The target was a DinB family protein from Acidobacteriota.

Target sequence: MQFDSIADIYATADAVRKDTTEFADSITAEESAVLAEGETWTLQSVFEHMSLVDDQILWVVEKLVAKAEKAANGDALPPVAISSGFVATLNEFASSKLTAPDRVQPSGEVSIPDSVRRLEDSLLGLIALRESIEKTDLSQHHIPHPYLGNLTAPEWMVLRNGHEMRHVAQARAILGKIR

Starting binder sequence: MVDEEEFEEFLEFYAESWKQVKKYYPGNPEKLKEFLQFLFDNLKDFFPDVDEEYLYNALMEVVRR

Predicted complex (target, then binder):
């Protein structure tokens, strides 16, 4: 996806999270713990995974914003620092079906409501950064993703939205198997 | 002087990323080499005084945990 502004990224984050929380509210505690046929994760594990990844990306964005603010010199801001090939790279990555690393592996012991609370807290953290993100040239600083390469803070934020959308779609499919 | 807490946070983040690269590209040392070079180049921005050998050894200690 091409993004024309930081505002577009945040609007997408809010819309995605609204869908996530509305879907989560529809899931019963009994359903959340069922291991469906052919699945390795329960619904509660999928939501826990989303929350852990969201926390990691918030950490990445915080580090990038802090670095960029220290380097800031008052020059005019460039366009949103998202590379022209980024969406294609995201689509290729999504199709590779990589396993979650140990830090993002869900324990399976966190309830969906608790995972949603963690997701809400991490979004609030990202919202708290918005003024800095809109005022700061983020184009010169990167934290590398193991498969996507060197990403700017806005690119990490776009990845965050896509990752959540993909796992909500996964969770909906799992619920369809259960019901 | 390296902020030891922040450096540890980066090591933990990339130890997990290392495991992903190794799992996705099994038996392909060139991909791990590319990842390590990418990591070293970017960490100079955050930790300019850390040399490549020190970074690798510290990362491997975290990976073994």
């Amino acid at each position: 996806m091409q993004f024309d502004s930081i505002a577009d990224i945040y609007a997408t984050a809010d819309a995605v999270r609204k869908d996530t929380t509305e879907f989560a509210d529809s899931i019963t505690a009994e359903e959340s713990a069922v291991l469906a046929e052919g699945e390795t994760w329960t619904l509660q594990s999928v939501f826990e995974h989303m929350s852990l990844v969201d926390d990691q990306i918030l950490w990445v964005v915080e580090k990038l914003v802090a670095k960029a603010e220290k380097a800031a010199n008052g020059d005019a801001l460039p366009p949103v620092a998202i590379s022209s090939g980024f969406v294609a790279t995201l689509n290729e990555f999504a199709s590779s079906k990589l396993t979650a690393p140990d830090r993002v592996q869900p324990s399976g012991e966190v309830s969906i409501p608790d995972s949603v609370r963690r997701l809400e807290d991490s979004l609030l953290g990202l919202i708290a950064l918005r003024e800095s993100i809109e005022k700061t040239d983020l184009s010169q600083h990167h934290i590398p993703h193991p498969y996507l390469g060197n990403l700017t803070a806005p690119e990490w934020m776009v990845l965050r939205n896509g990752h959540e959308m993909r796992h909500v779609a996964q969770a909906r499919a799992i619920l369809g198997k259960i019901r | 002087m390296v902020d030891e807490e922040e450096f540890e946070e980066f090591l933990e983040f990339y130890a997990e990323s290392w495991k992903q690269v190794k799992k996705y590209y099994p038996g392909n040392p060139e991909k791990l080499k590319e990842f390590l070079q990418f990591l070293f180049d970017n960490l100079k921005d955050f930790f300019p005084d850390v040399d490549e050998e020190y970074l690798y050894n510290a990362l491997m200690e975290v990976v073994r945990r």

All structures were computed, and each effect on binding reflects how a predicted interface was judged rather than any measurement.

The first mutant combined p.Glu6Ile, p.Tyr25Gln and p.Phe46Tyr in the binder. Glu6 had formed a salt bridge with target Lys63, Phe46 had rested against target Lys67 and Ile143, and Tyr25 had made no stable contact. The combination was predicted to be strongly deleterious. No reliable pose emerged, and the mutations' effects could not be separated.

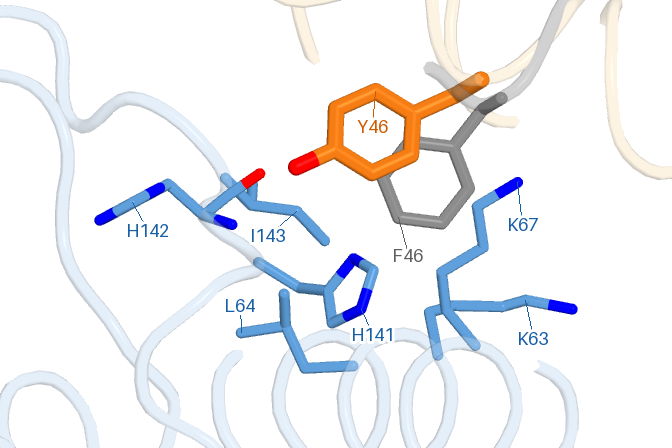
The p.Phe46Tyr mutation laid onto the earlier pose near target Lys67 and Ile143, with the old side chain gray, the new one orange and target residues blue. In every panel, a dashed line is a polar contact in that particular model; only those that persist from model to model count as bonds in the text.

The next mutant carried p.Glu6Arg, p.Phe10Thr and p.Ser17His. Beside the Glu6 salt bridge, Phe10 had contacted target Trp59, Lys63 and Ile143, and Ser17 had touched target Pro146. These changes were predicted to be deleterious, and the binder again could not be placed with confidence. Charge reversal and the loss of an aromatic ring were both plausible causes.

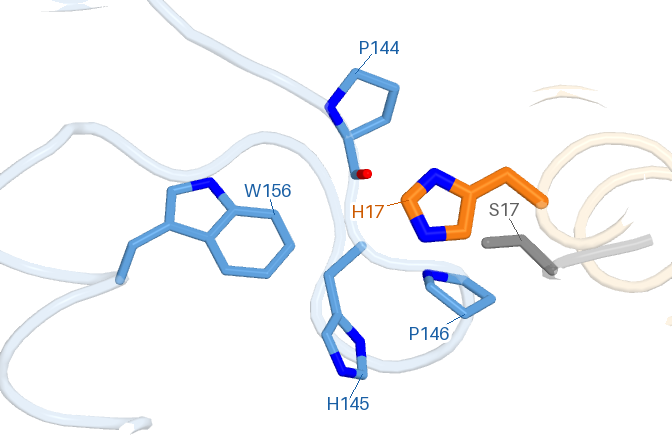
The p.Ser17His mutation near target Pro144, His145, Pro146 and Trp156.

A single mutation, p.Ser17Trp, enlarged the small helix 1 residue that had touched target Pro146. It was predicted to be strongly beneficial and became the running best. The indole reached target Val60, Ile143 and Pro146, while binder Gln20 and Tyr24 gained hydrogen bonds to the backbone of target Thr99. Filling this hydrophobic space probably outweighed the contacts lost by binder Phe10, Phe13 and Tyr14.

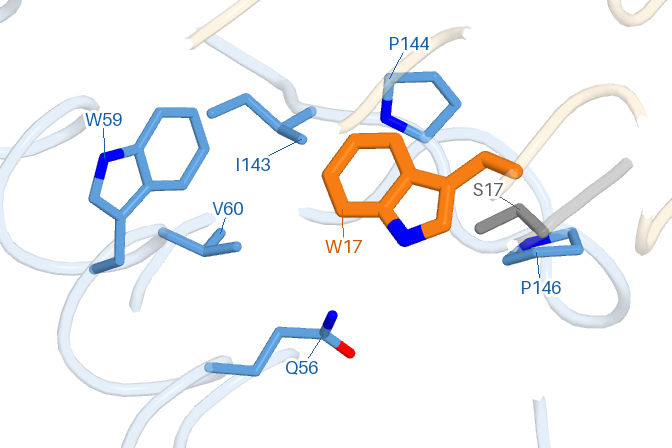
The p.Ser17Trp mutation among target Trp59, Val60, Ile143 and Pro146.

On that background, p.Phe10Tyr added a hydroxyl to a ring lying against target Trp59 and Lys63. The change was predicted to be neutral and was not kept. Tyrosine retained both partners, suggesting that the shared ring did the work.

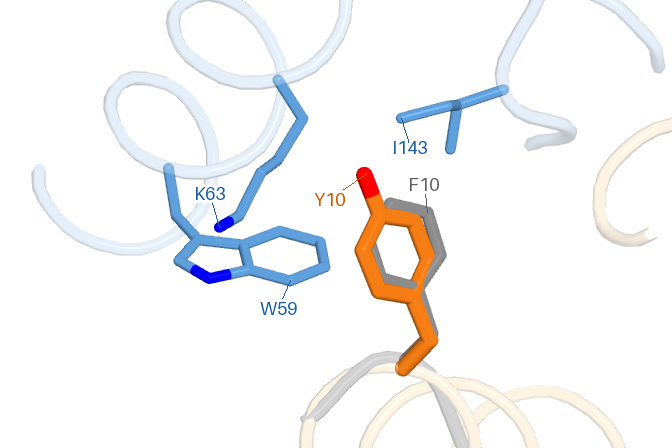
The p.Phe10Tyr mutation beside target Trp59, Lys63 and Ile143.

Next, p.Glu6Arg was tested alone at the salt bridge with target Lys63. A strongly deleterious effect was predicted, with no dependable pose. The mutation had presumably exchanged attraction to the lysine for repulsion.

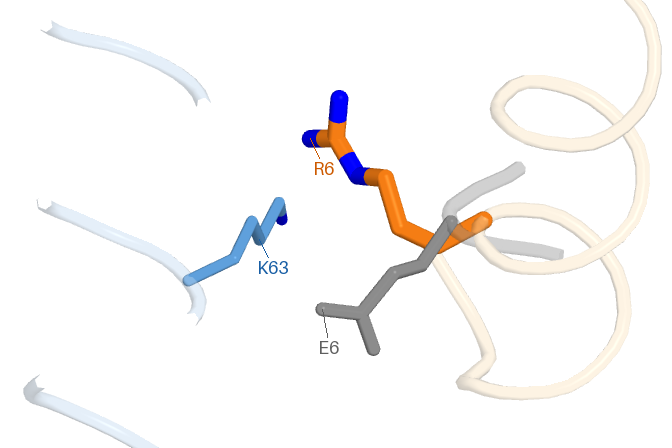
The p.Glu6Arg mutation laid onto the earlier pose beside target Lys63.

The p.Val21Pro mutation replaced a helix 1 residue that only grazed target Pro146. It was predicted to be neutral, leaving the running best in place. Proline sat more snugly against Pro146, but binder Glu16 lost its contacts with target Pro101 and Asp102, so gains and losses may have cancelled.

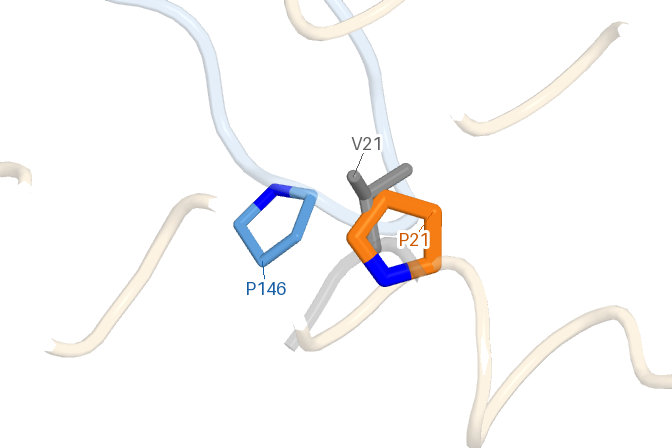
The p.Val21Pro mutation beside target Pro146.

Another mutant combined p.Tyr24Pro, p.Phe35Tyr and p.Leu39Ala. Tyr24 had lain against target Leu98, Pro146 and Tyr147 and hydrogen-bonded to the Thr99 backbone. In helix 2, Phe35 had covered target Pro144 through Pro146, and Leu39 had brushed Pro144. Together the mutations were predicted to be deleterious. Pro24 held no stable contact, Tyr35 lost target His145, and Ala39 remained marginal. Removing the Tyr24 ring was a likely contributor, though it was not tested alone.

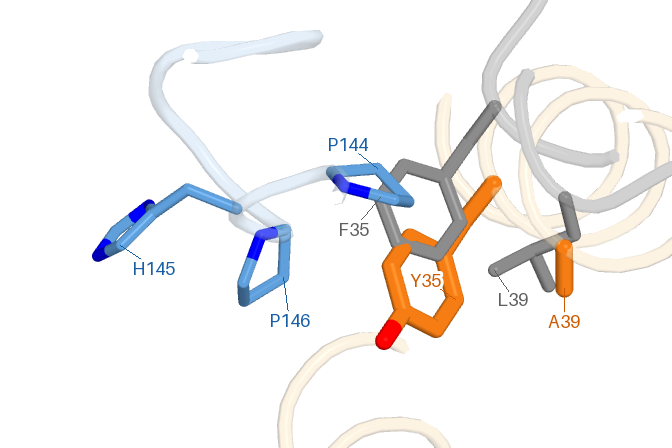
The p.Phe35Tyr and p.Leu39Ala mutations near target Pro144, His145 and Pro146.

In a binder loop, p.Pro48Arg altered a residue in faint contact with target Lys67. This was predicted to be strongly deleterious. The arginine placed a positive charge near the lysine, the pose shifted, and binder Glu16 and Trp17 lost contacts. Repulsion was the likely cause, perhaps compounded by losing proline's constraint on the loop.

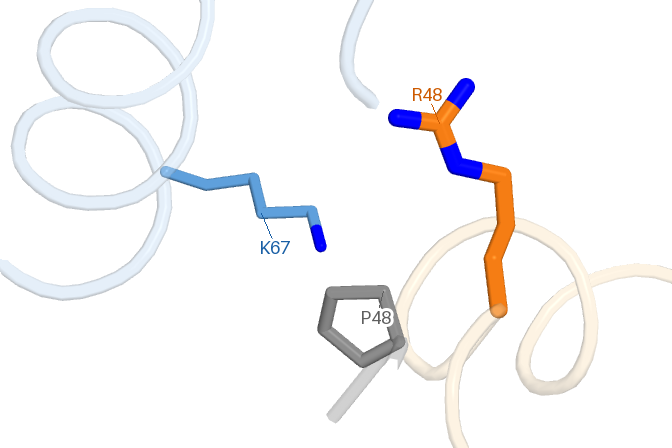
The p.Pro48Arg mutation near target Lys67.

The p.Gln20Tyr mutation changed a residue that hydrogen-bonded to the target Thr99 backbone and touched Pro101 and Pro146. The prediction was a deleterious effect. Tyrosine preserved these interactions and added target Ala100, but binder Trp17 lost target Val60 and binder Tyr24 lost target Pro146. The bulkier ring may have unsettled its neighbors.

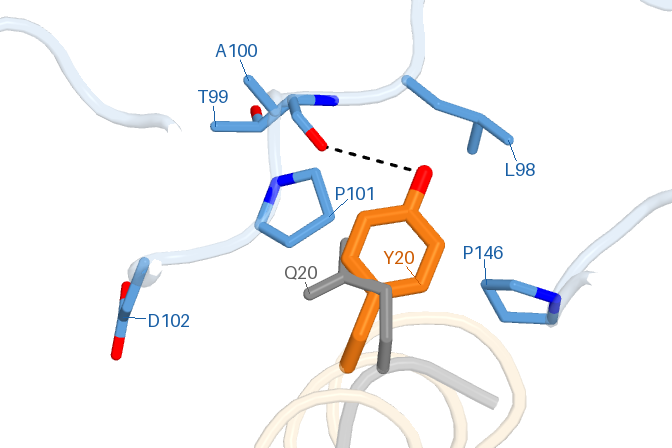
The p.Gln20Tyr mutation near target Thr99, Ala100, Pro101 and Pro146.

Before p.Glu9Trp, binder Glu9 had both lain against and hydrogen-bonded to target Trp59, and had paired with Lys63. The substitution was predicted to be deleterious. Tryptophan contacted target Trp59 and Arg103, but this packing apparently did not compensate for the missing polar interactions.

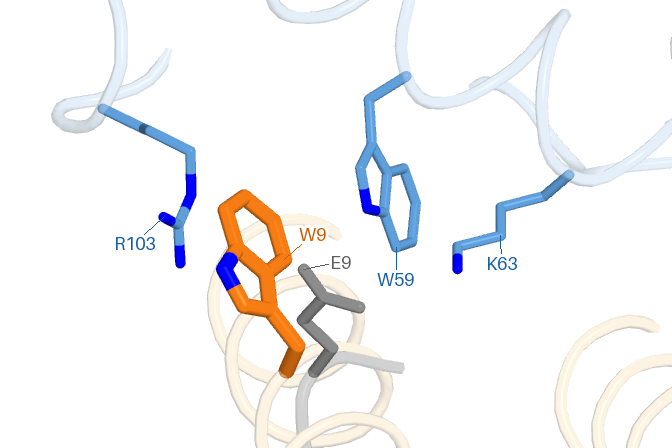
The p.Glu9Trp mutation near target Trp59, Lys63 and Arg103.

In helix 2, p.Asn42Ser shortened a side chain that touched target Pro144 and hydrogen-bonded to the His142 backbone. The mutant was predicted to be strongly beneficial and replaced the running best. Serine only skimmed target His142 through Pro144, while binder Trp17 gained target Gln56 and binder Asp45 packed against target Lys67. Serine's own contacts did not explain the gain, but its smaller size may have let the helices seat better.

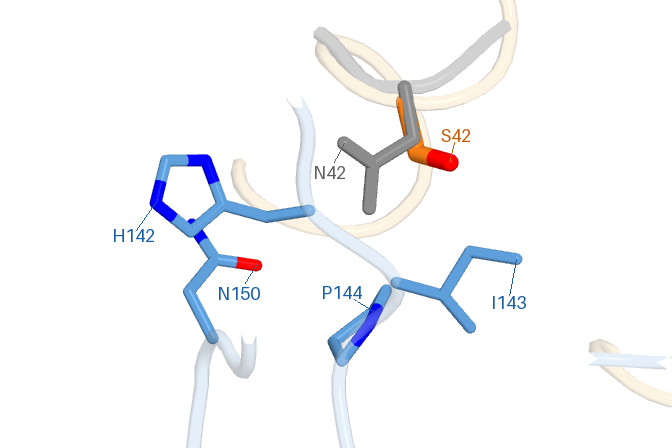
The p.Asn42Ser mutation beside target His142, Ile143 and Pro144.

The following mutant added p.Glu6Ile, p.Tyr24Arg and p.Leu39Ile. Glu6 had paired with target Lys63, Tyr24 had engaged target Leu98, Thr99, Pro146 and Tyr147, and Leu39 had rested on target Pro144. The set was predicted to be deleterious. Both isoleucines made only glancing contact, Arg24 kept only Tyr147, and binder Gln20 also lost its bond to Thr99. Any of these losses could have contributed.

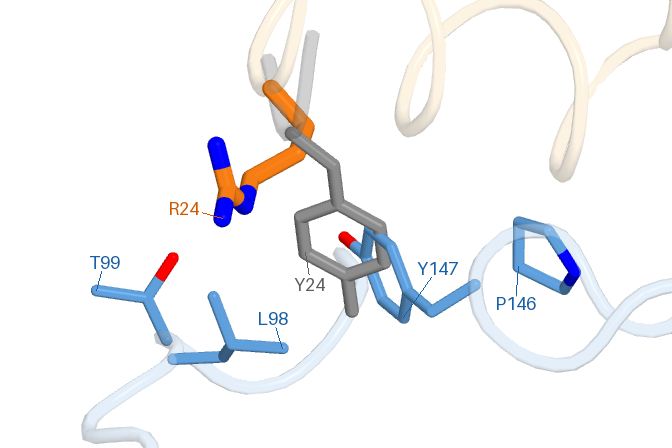
The p.Tyr24Arg mutation near target Leu98, Thr99, Pro146 and Tyr147.

The p.Glu12Asp mutation shortened an acid that formed a salt bridge with target Arg103. Its predicted effect was neutral, and it was not retained. Aspartate scarcely reached the arginine, implying that this bridge contributed little.

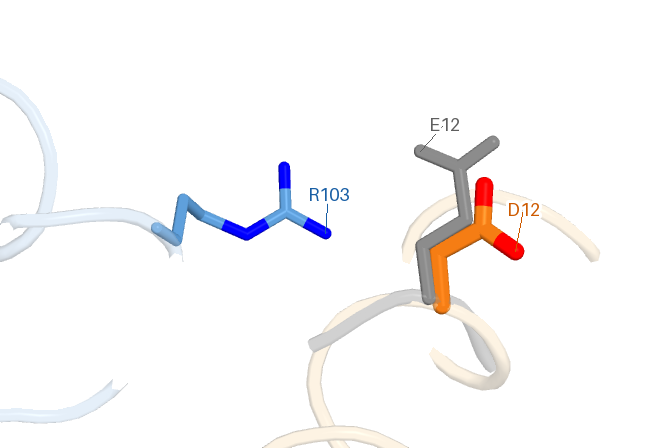
The p.Glu12Asp mutation near target Arg103.

With p.Ser42Arg, a long cationic side chain replaced the serine that skimmed target His142 through Pro144. This mutant was predicted to be strongly deleterious. Arginine contacted target Pro144 and Asn150, but binder Phe13, Trp17 and Val21 each lost contact with part of the target. Together with the serine result, this suggested that bulk at position 42 hindered the seating of helix 1.

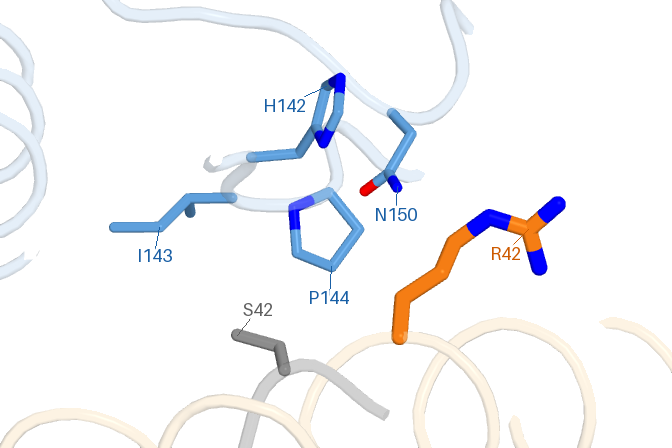
The p.Ser42Arg mutation near target His142, Pro144 and Asn150.

Helix 1 then received p.Glu9Asp, p.Phe13Leu and p.Tyr14Leu. Glu9 had engaged target Trp59 and Lys63, Phe13 had contacted target Gln56, Trp59 and Arg103, and Tyr14 had grazed target Ile143 and Pro144. A deleterious outcome was predicted. Asp9 kept only its packing on Trp59, Leu13 made light contacts, and Leu14 settled on Pro144. Binder Phe10 also lost target Trp59 and Lys63, so shrinking these side chains together may have loosened this end of the helix.

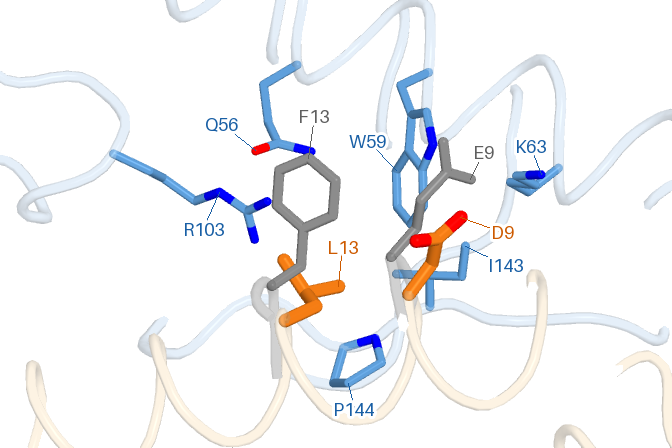
The p.Phe13Leu and p.Glu9Asp mutations near target Gln56, Trp59, Lys63 and Arg103.

Alone, p.Tyr14Phe removed the hydroxyl from the ring grazing target Ile143 and Pro144. It was predicted to be neutral and was set aside. Phenylalanine still brushed Ile143, and binder Ser42 gained a hydrogen bond to the target His142 backbone. The hydroxyl appeared dispensable.

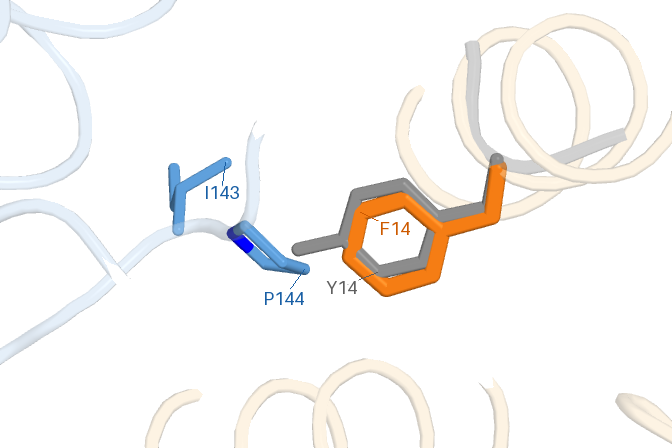
The p.Tyr14Phe mutation near target Ile143 and Pro144.

A further mutant combined p.Val2Tyr, p.Phe13Leu and p.Val63Ile. Phe13 had contacted target Gln56, Trp59 and Arg103, whereas Val2 in a loop and Val63 in helix 3 had no stable target contact. This combination was predicted to be beneficial and became the running best. Leu13 kept the same partners, and Tyr2 and Ile63 stayed off the interface. Binder Tyr14 gained target Ile143, Trp17 gained target Pro144, and Tyr25 hydrogen-bonded to the target Tyr147 backbone, although Glu9 lost its interactions. No single mutation could be credited, particularly as Leu13 had also appeared in a mutant predicted to be deleterious.

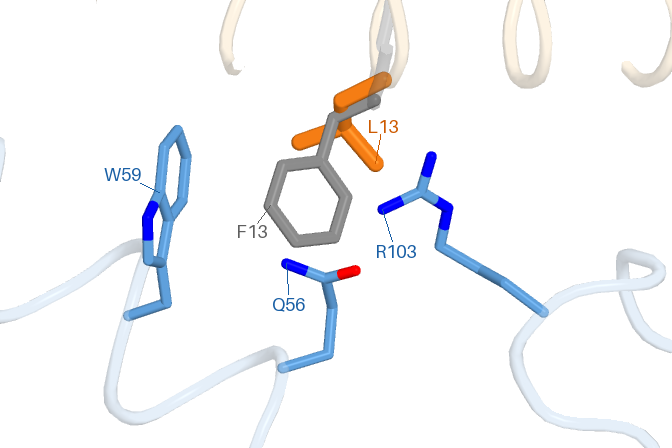
The p.Phe13Leu mutation beside target Gln56, Trp59 and Arg103.

The p.Met60Ile mutation changed a helix 3 residue with no persistent target contact. The exchange was predicted to be neutral and was not adopted. Isoleucine likewise stayed away from the target, which probably explained the lack of effect.

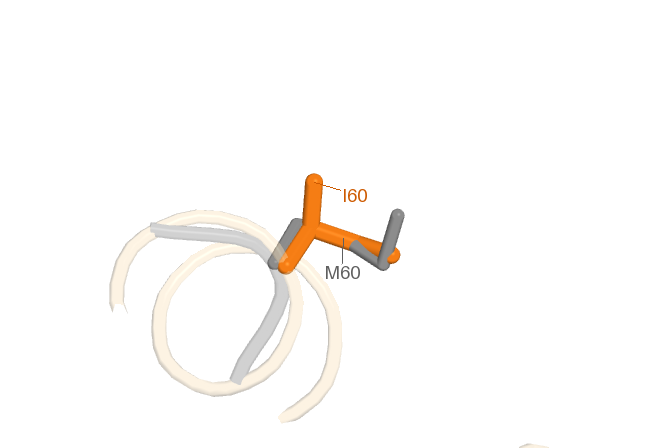
The p.Met60Ile mutation, with no target residue close enough to be drawn.

The best design overall carried p.Val2Tyr, p.Phe13Leu, p.Ser17Trp, p.Asn42Ser and p.Val63Ile. Its interface was modelled with confidence and was predicted to be far better than that of the starting binder.

Final binder sequence: MYDEEEFEEFLELYAEWWKQVKKYYPGNPEKLKEFLQFLFDSLKDFFPDVDEEYLYNALMEVIRR

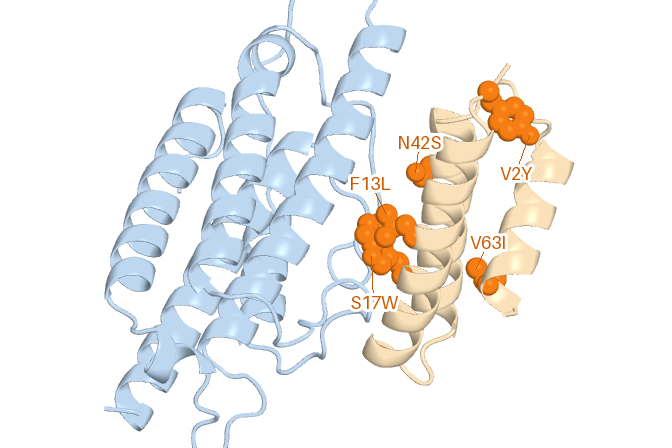
The final complex, with the target pale blue, the binder pale orange and side chains that differ from the start as orange spheres.

The predictions favored a binder that enclosed the target's Ile143 to Tyr147 loop between helices 1 and 2. The clearest preferences were a large aromatic residue at binder position 17, where tryptophan reached target Gln56, Ile143, Pro144, Pro146 and Trp156, and a small residue at position 42. Binder Phe35, Phe38 and Phe46 supplied further hydrophobic packing, while position 10 accepted phenylalanine or tyrosine against target Trp59 and Lys63, and Leu13 lay alongside. Gln20, Tyr24 and Tyr25 provided hydrogen bonds to the target backbone at Thr99 and Tyr147. Acids faced the target's basic residues, with binder Glu6, Glu16 and Asp45 pairing with Lys63, Arg103 and Lys67, respectively, although only position 6 was tested.

The predictions disfavored positive charge at binder positions 6 and 48, near the target lysines, as well as arginine at 42, tyrosine at 20 and tryptophan at 9. Replacing Tyr24 also appeared unfavorable, though only in combined mutants. Additional contacts by a new side chain were not enough, and its predicted value seemed to depend on how well the rest of the interface stayed seated.